The target was a bacterial SMI1/KNR4 family protein, possibly a single domain of it.

Target sequence: MASISIKTVLSAMKEHPLVETHRGASEHEIKYFRKIANRPLPVSYKTFLSEIGFAYLGSDILYGLGPDATRATSVLENMVFESVNAEPPMRSTLIPVMGDGAGNHFCLDTAAIKDGDCPVVFWDHEHSRGMMQRPERVSVRFAVWLQRQLKQLSD

Starting minibinder sequence: HKKPPLLTADEVIKMIEFRFPAVILPEPSPHLEEHFAKLEEFKQQIKDVHEAYGNGEIDEDQAQAQVDEVMKGFHRYMAAQVD

Modelled complex:
């Protein structure tokens, strides 16, 4: 059972030829986001926001914050859109961190934060039960999920 | 990198309205009336951009850029209210 640290994964991101990283978000910007999300943020994701900001993993966007973020790359903009404009609206405990290109999102499940990290779940906007869906857990921790994304990108 | 599609005025206004109570309303503020006035100003700016787009005065790329600038100003204003 591997205990992957977020720092190790972020170092791999910075060196990966198919990953584009950016200027990290300020503590004030992260505080503002936290206030809008009204949820605790896992330390793993805060570390990503601070060191990387947001990233492109090939053609996929790992949402985040920072001075270079746009509506498309901002976790704040994507979260708010999914909360107020999407049908069905995304549950307030979920923070979307990457889209699949079809309107679905991989999300941090902030209701299950443990030891500074949290699971990643998949929110399917076409689920037949709508808002009652129980999103599938696809990883036990953000760092593990992100490492997997990097490995798949290399394939 | 690809630009997202232009949101409707209603979609943007809902996003603005979502953020306002999260930052402003949790604590009483002696400047609450001023904050509501700013909110209405941002909402009107979005409406004006979409009207100009609907009238053919600007194209979709111009409308998106103007919405982005309004939203950048809104984020700056809201973030300034956070200690």
């Amino acid at each position: 059972m591997a205990s992957i640290s977020i720092k190790t994964v972020l170092s791999a991101m910075k060196e990966h030829p198919l990953v584009e990283t950016h200027r990290g978000a300020s503590e004030h910007e992260i505080k503002y986001f936290r206030k809008i999300a009204n949820r605790p943020l896992p330390v793993s994701y805060k570390t990503f926001l601070s060191e990387i900001g947001f990233a492109y993993l090939g053609s996929d966007i790992l949402y985040g914050l920072g001075p270079d973020a746009t509506r498309a790359t901002s976790v704040l903009e994507n979260m708010v859109f999914e909360s107020v404009n999407a049908e069905p609206p995304m549950r307030s405990t979920l923070i979307p961190v990457m889209g699949d290109g079809a309107g679905n999102h991989f999300c941090l499940d902030t209701a299950a934060i443990k030891d500074g990290d949290c699971p990643v779940v998949f929110w399917d906007h076409e689920h037949s039960r709508g808002m009652m869906q129980r999103p599938e857990r696809v990883s036990v921790r953000f760092a593990v999920w992100l490492q997997r994304q990097l490995k798949q990108l290399s394939d | 990198h690809k630009k997202p599609p232009l949101l409707t005025a209603d979609e943007v206004i809902k996003m603005i309205e979502f953020r306002f109570p999260a930052v402003i309303l949790p604590e009483p503020s002696p400047h609450l009336e001023e904050h509501f006035a700013k909110l209405e100003e941002f909402k009107q700016q979005i409406k004006d951009v979409h009207e100009a787009y609907g009238n053919g005065e600007i194209d979709e790329d111009q409308a998106q850029a103007q919405v982005d600038e309004v939203m950048k100003g809104f984020h700056r204003y809201m973030a300034a209210q956070v200690d």

All structures and binding effects described here were computed, and none was measured.

The first candidate carried L7I/H75W. Binder Leu7, in the N-terminal loop, had packed against target Arg71 and Phe81, while His75, in helix 3, had hydrogen-bonded to target Tyr32 and Glu77. The candidate greatly underperformed the starting design in silico and could not be placed reliably on the target. Tryptophan may have been too bulky for this polar site, but the two changes could not be separated.

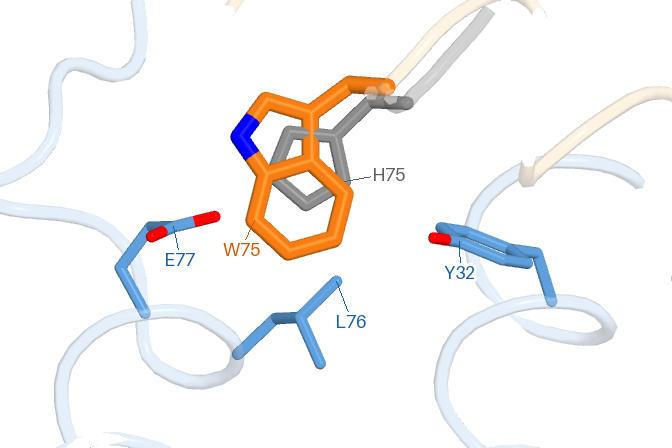
H75W overlaid on the starting pose near target Tyr32, Leu76 and Glu77, with the old side chain in gray, the new one in orange and target residues in blue. Each close-up shows one of several predicted models, with close polar atoms joined by dashes; only those that persist from model to model count as bonds in the text.

D83Q altered the binder's C-terminal residue, whose backbone had hydrogen-bonded to target Lys31. Predicted binding was much weaker. Gln83 made no lasting contact with the target. The lost negative charge may have helped hold the tail near the lysine, although the original bond did not involve the aspartate side chain.

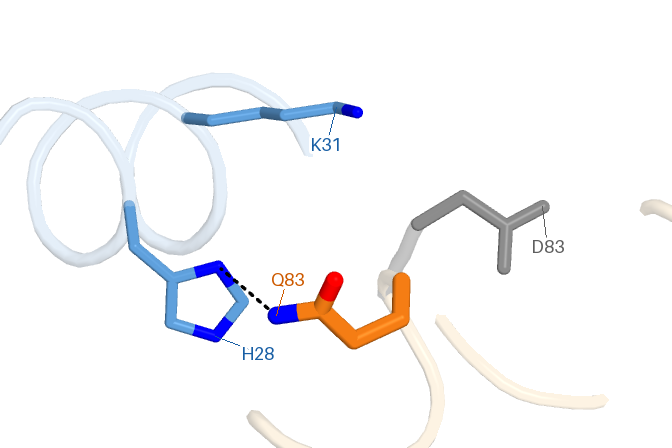
D83Q with target His28 and Lys31.

In binder helix 3, Met78 had rested against target Tyr32, and the next candidate replaced it through M78P. This was predicted to impair binding severely, and no dependable complex emerged. Proline lacks both methionine's reach and a backbone amide hydrogen, so it probably disturbed the helix as well as the packing.

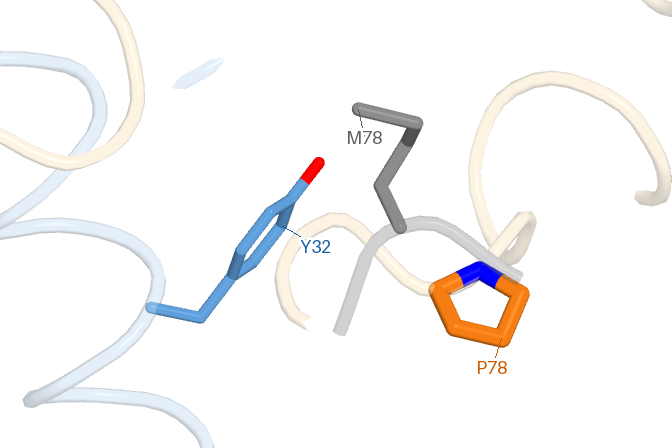
M78P superimposed on the starting pose beside target Tyr32.

E11Y/R19L changed two residues of binder helix 1. Glu11 had packed on target Asn85 and formed a backbone hydrogen bond with it, while Arg19 had lain against target Ile36 and Val80 and made a salt bridge with Glu77. Predicted binding was essentially unchanged, and the starting design remained the current lead. Tyr11 contacted target Phe81, Val84 and Asn85, and Leu19 contacted Ile36 and Leu76. Binder His75 gained packing on Tyr32, but Leu7 and Met15 lost Phe81, and Phe18 lost Ile36. The new nonpolar contacts may simply have offset those given up.

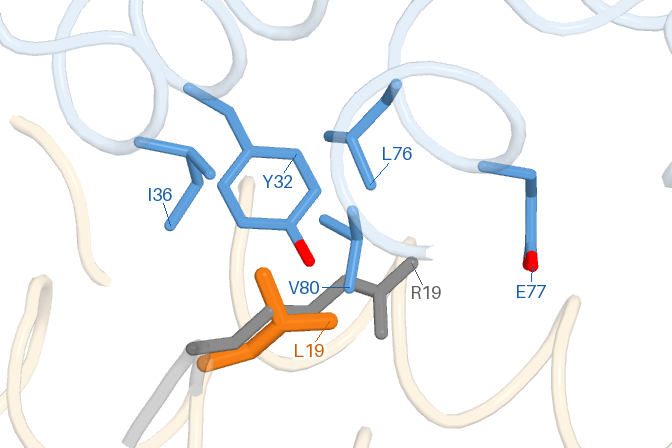
R19L with target Tyr32, Ile36, Leu76, Glu77 and Val80.

M15W enlarged a helix 1 residue that had packed against target Glu77, Val80 and Phe81. The candidate underperformed by a wide margin in silico, with no trustworthy binding pose. A flexible methionine can mold itself to a helix surface, whereas the rigid indole probably could not fit there.

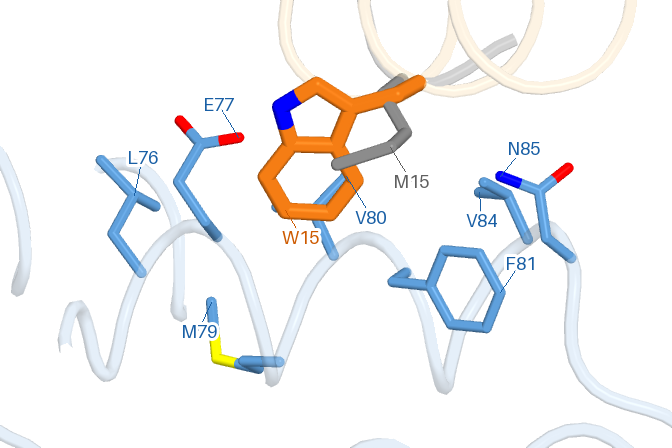
M15W overlaid on the starting pose among target Leu76, Glu77, Met79, Val80, Phe81, Val84 and Asn85.

H75Q revisited the binder histidine that had hydrogen-bonded to target Tyr32 and Glu77. Predicted binding was far weaker, and the binder's position became uncertain. Since glutamine can also donate and accept hydrogen bonds, the site seemed to need the size and geometry of the imidazole ring, beyond polarity alone.

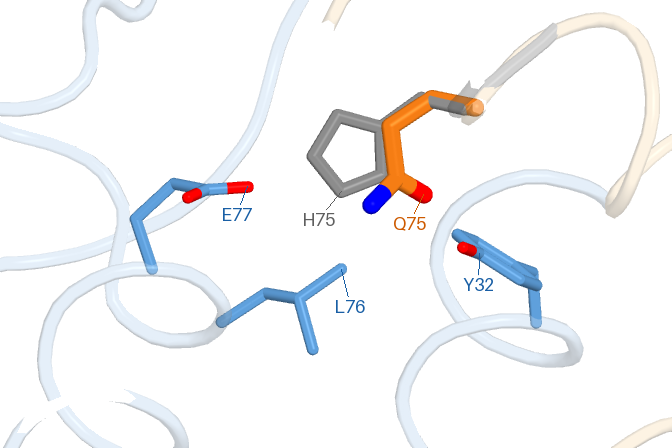
H75Q superimposed on the starting pose near target Tyr32, Leu76 and Glu77.

Binder Phe18, in helix 1, had covered target Ile36, Val80, Ser83 and Val84 before the change F18I. The change was predicted to impair binding greatly and left no credible pose. Isoleucine is also hydrophobic, but its shorter, branched side chain probably could not span this patch between two target helices.

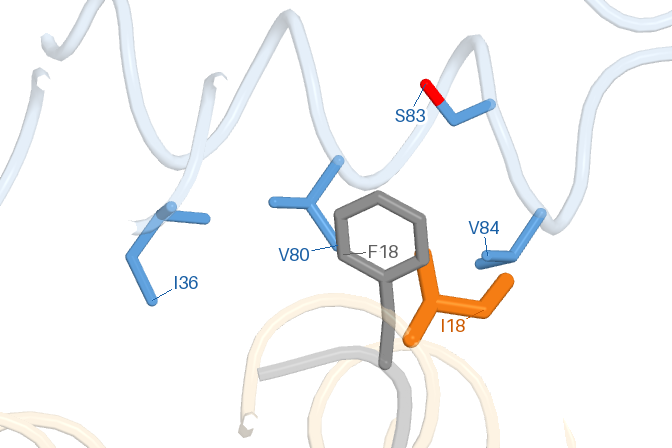
F18I overlaid on the starting pose with target Ile36, Val80, Ser83 and Val84.

A52D added a negative charge to binder helix 2, where the alanine had made no persistent target contact. This candidate outperformed the starting design in silico and became the current lead. Asp52 also stayed clear of the target, while binder His75 gained packing on Tyr32 and lost its hydrogen bond to Glu77. These contacts did not readily explain the gain, which may have been indirect.

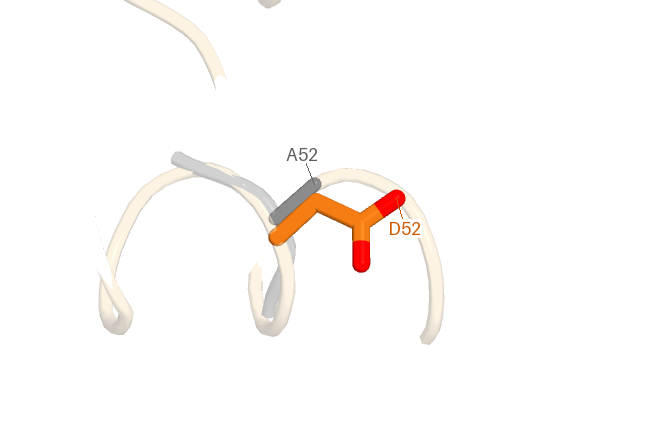
A52D, with no target residue near enough to be drawn.

L6F/A79S was built on that lead. Binder Leu6, in the N-terminal loop, had only grazed target Arg71, whereas Ala79, in helix 3, had packed on target Tyr32 and formed a backbone hydrogen bond to His28. Predicted binding was much weaker. Phe6 remained peripheral, and Ser79 only brushed His28 and Tyr32. Binder His1 lost its hydrogen bond to target Glu20, while Arg19 gained contact with Leu76 and Val80. Serine, more polar and less helix-favoring than alanine, may have loosened the end of helix 3, though neither change was tested alone.

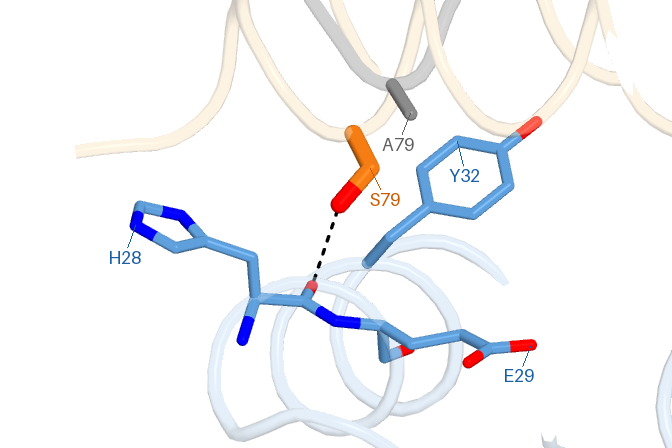
A79S with target His28, Glu29 and Tyr32.

Next came E11L/D83S. In the current lead, binder Glu11 had kept its packing and backbone bond with target Asn85, and Asp83 had made only glancing contact with target His28. The pair was predicted to impair binding substantially. Leu11 packed on Phe81 and Asn85, and Ser83 formed a backbone hydrogen bond to target Lys31. However, the binder shifted, separating its His1 from Glu20, Lys14 from Val84 and Met15 from Glu77. As with D83Q, removing the terminal aspartate may have been costly, but the leucine could also have contributed.

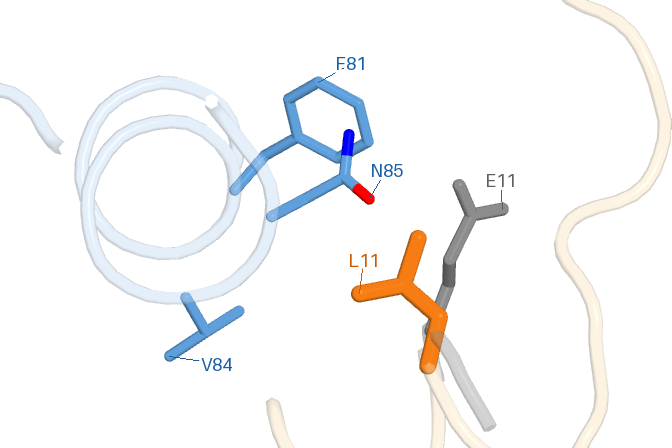
E11L with target Phe81, Val84 and Asn85.

L7G removed the binder side chain that had lain against target Arg71 and Phe81. The candidate strongly underperformed the current lead in silico. Gly7 made no steady contact, and binder Pro5 lost its backbone bond to Arg71, Phe18 lost Ser83, and Ala22 lost Ile36. New contacts from binder Arg19 to Leu76 and Val80, and from Val67 to Arg71, did not compensate. The leucine probably anchored a loop that glycine left too mobile.

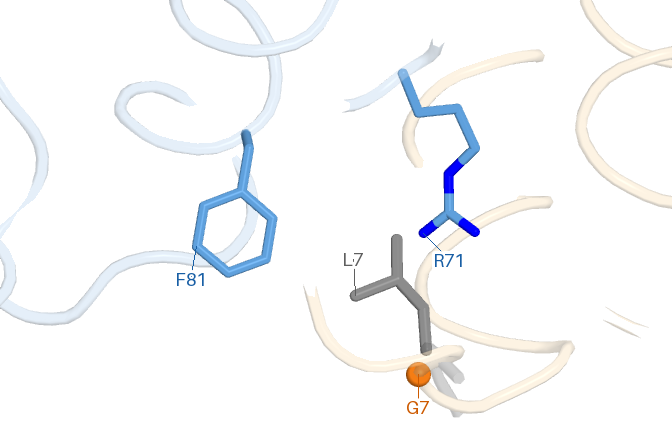
L7G with target Arg71 and Phe81.

H1W/P5W placed two tryptophans in the same loop. Binder His1 had packed on target Tyr56 and hydrogen-bonded to Glu20, and the Pro5 backbone had hydrogen-bonded to target Arg71. Predicted binding was far weaker, and no reliable arrangement of the complex was found. Either large ring might have crowded the loop off the target.

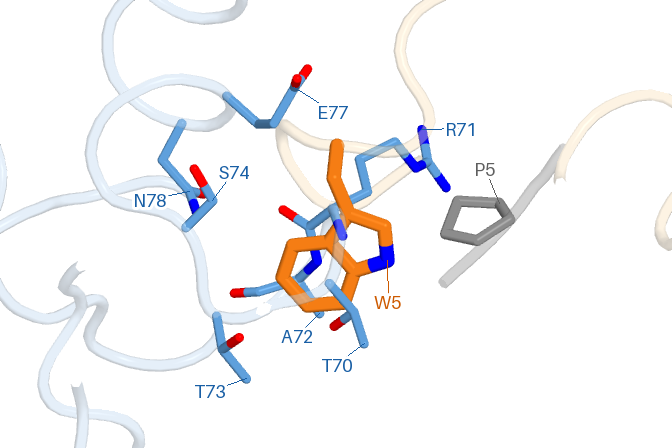
P5W overlaid on the lead's pose near target Thr70, Arg71, Ala72, Thr73, Ser74, Glu77 and Asn78.

P5R changed only the binder proline whose backbone had bonded to target Arg71. It was predicted to improve binding and joined A52D in the current lead. Arg5 preserved the backbone bond, suggesting that proline's rigidity was unnecessary, while binder His1 lost its hydrogen bond to Glu20. No new contact accounted for the improvement.

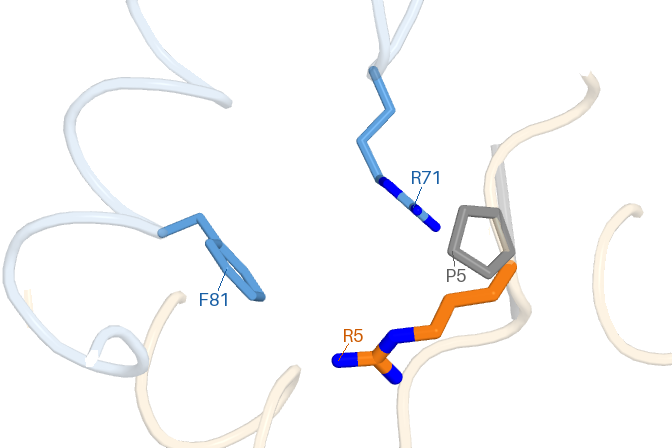
P5R with target Arg71 and Phe81.

R19I/G54D followed. Binder Arg19 had packed on target Ile36 and formed the salt bridge with Glu77, whereas Gly54, in helix 2, had made no regular target contact. Predicted binding was stronger, and both changes were carried forward. Ile19 packed on Ile36 and Val80, and Asp54 remained off the interface. Binder Val23 took up contact with Ile36 as Ala22 lost it, and His75 regained hydrogen bonds to Tyr32 and Glu77. Together with the earlier Leu19 candidate, this suggested that the salt bridge was dispensable beside this nonpolar patch, although the gain could not be assigned to either change.

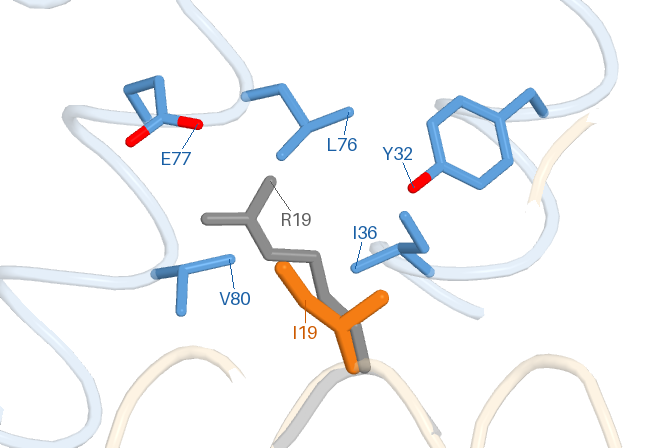
R19I with target Tyr32, Ile36, Leu76, Glu77 and Val80.

A79P replaced the helix 3 alanine that had packed on target Tyr32 and bonded through its backbone to His28. In silico, the candidate underperformed the current lead heavily and had no well-defined pose. Proline probably distorted the helix end, consistent with the earlier hint from serine that this position suited a small helix former.

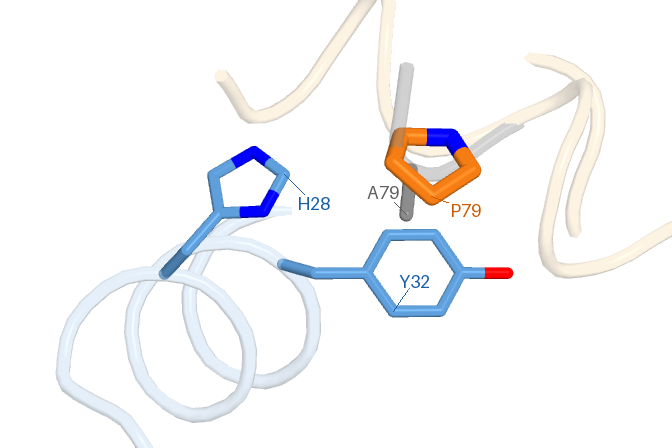
A79P superimposed on the lead's pose beside target His28 and Tyr32.

P4L/L7W altered the N-terminal loop, where binder Pro4 had packed on target Arg71 and Ala72, and Leu7 on Arg71 and Phe81. Predicted binding stayed about level, and the changes were not retained. Leu4 contacted only Arg71 and Trp7 only Phe81, and binder Arg5 lost its backbone bond. Meanwhile, binder Glu11 reached Phe81, Met71 packed on Arg71, and Asp68 formed a salt bridge with Arg71. The loop apparently accommodated larger hydrophobic residues by trading contacts.

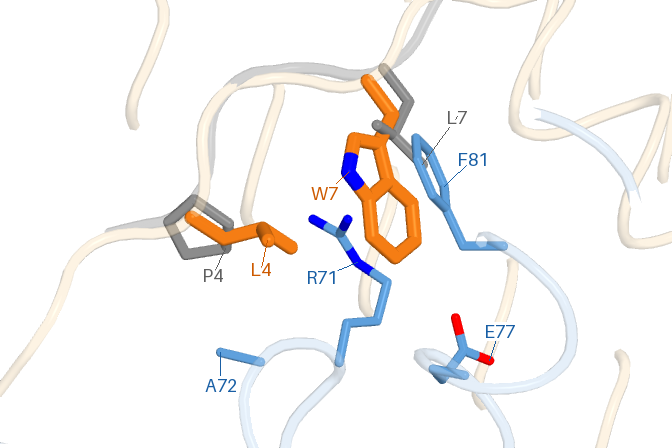
L7W and P4L with target Arg71, Ala72, Glu77 and Phe81.

The best design overall carried P5R/R19I/A52D/G54D. It greatly outperformed the starting design in silico, and its interface was modelled with confidence.

Final sequence: HKKPRLLTADEVIKMIEFIFPAVILPEPSPHLEEHFAKLEEFKQQIKDVHEDYDNGEIDEDQAQAQVDEVMKGFHRYMAAQVD

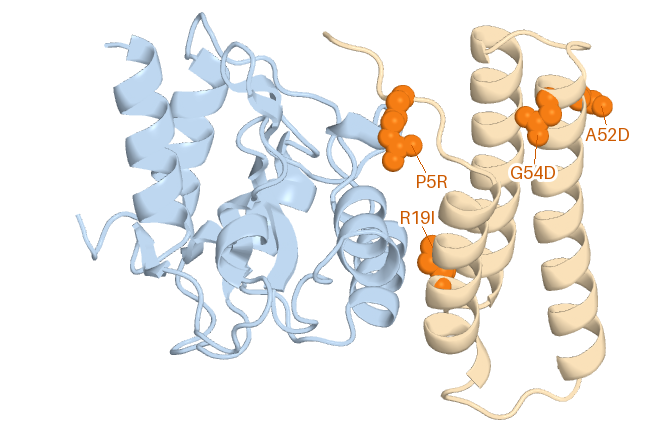
The final complex, with the target in pale blue, the binder in pale orange and side chains that differ from the start as orange spheres.

Overall, the predictions favored a hydrophobic face on binder helix 1 against target Ile36, Val80, Phe81 and Val84, with flexible Met15, aromatic Phe18 and nonpolar Ile19. Around target Tyr32, they favored His75, which also bonded to Glu77, together with Met78 and a small Ala79 beside His28. The N-terminal loop was best served by a sizeable hydrophobic residue at position 7 against Phe81 and a backbone bond from position 5, preferably arginine, to Arg71. Aspartate was favored at position 52 and, less certainly, at 54 and 83, although none of these held a steady target contact in the final model. The predictions argued against proline at 78 or 79, glycine at 7, tryptophan at 15, and even the seemingly mild swaps of isoleucine for Phe18 and glutamine for His75.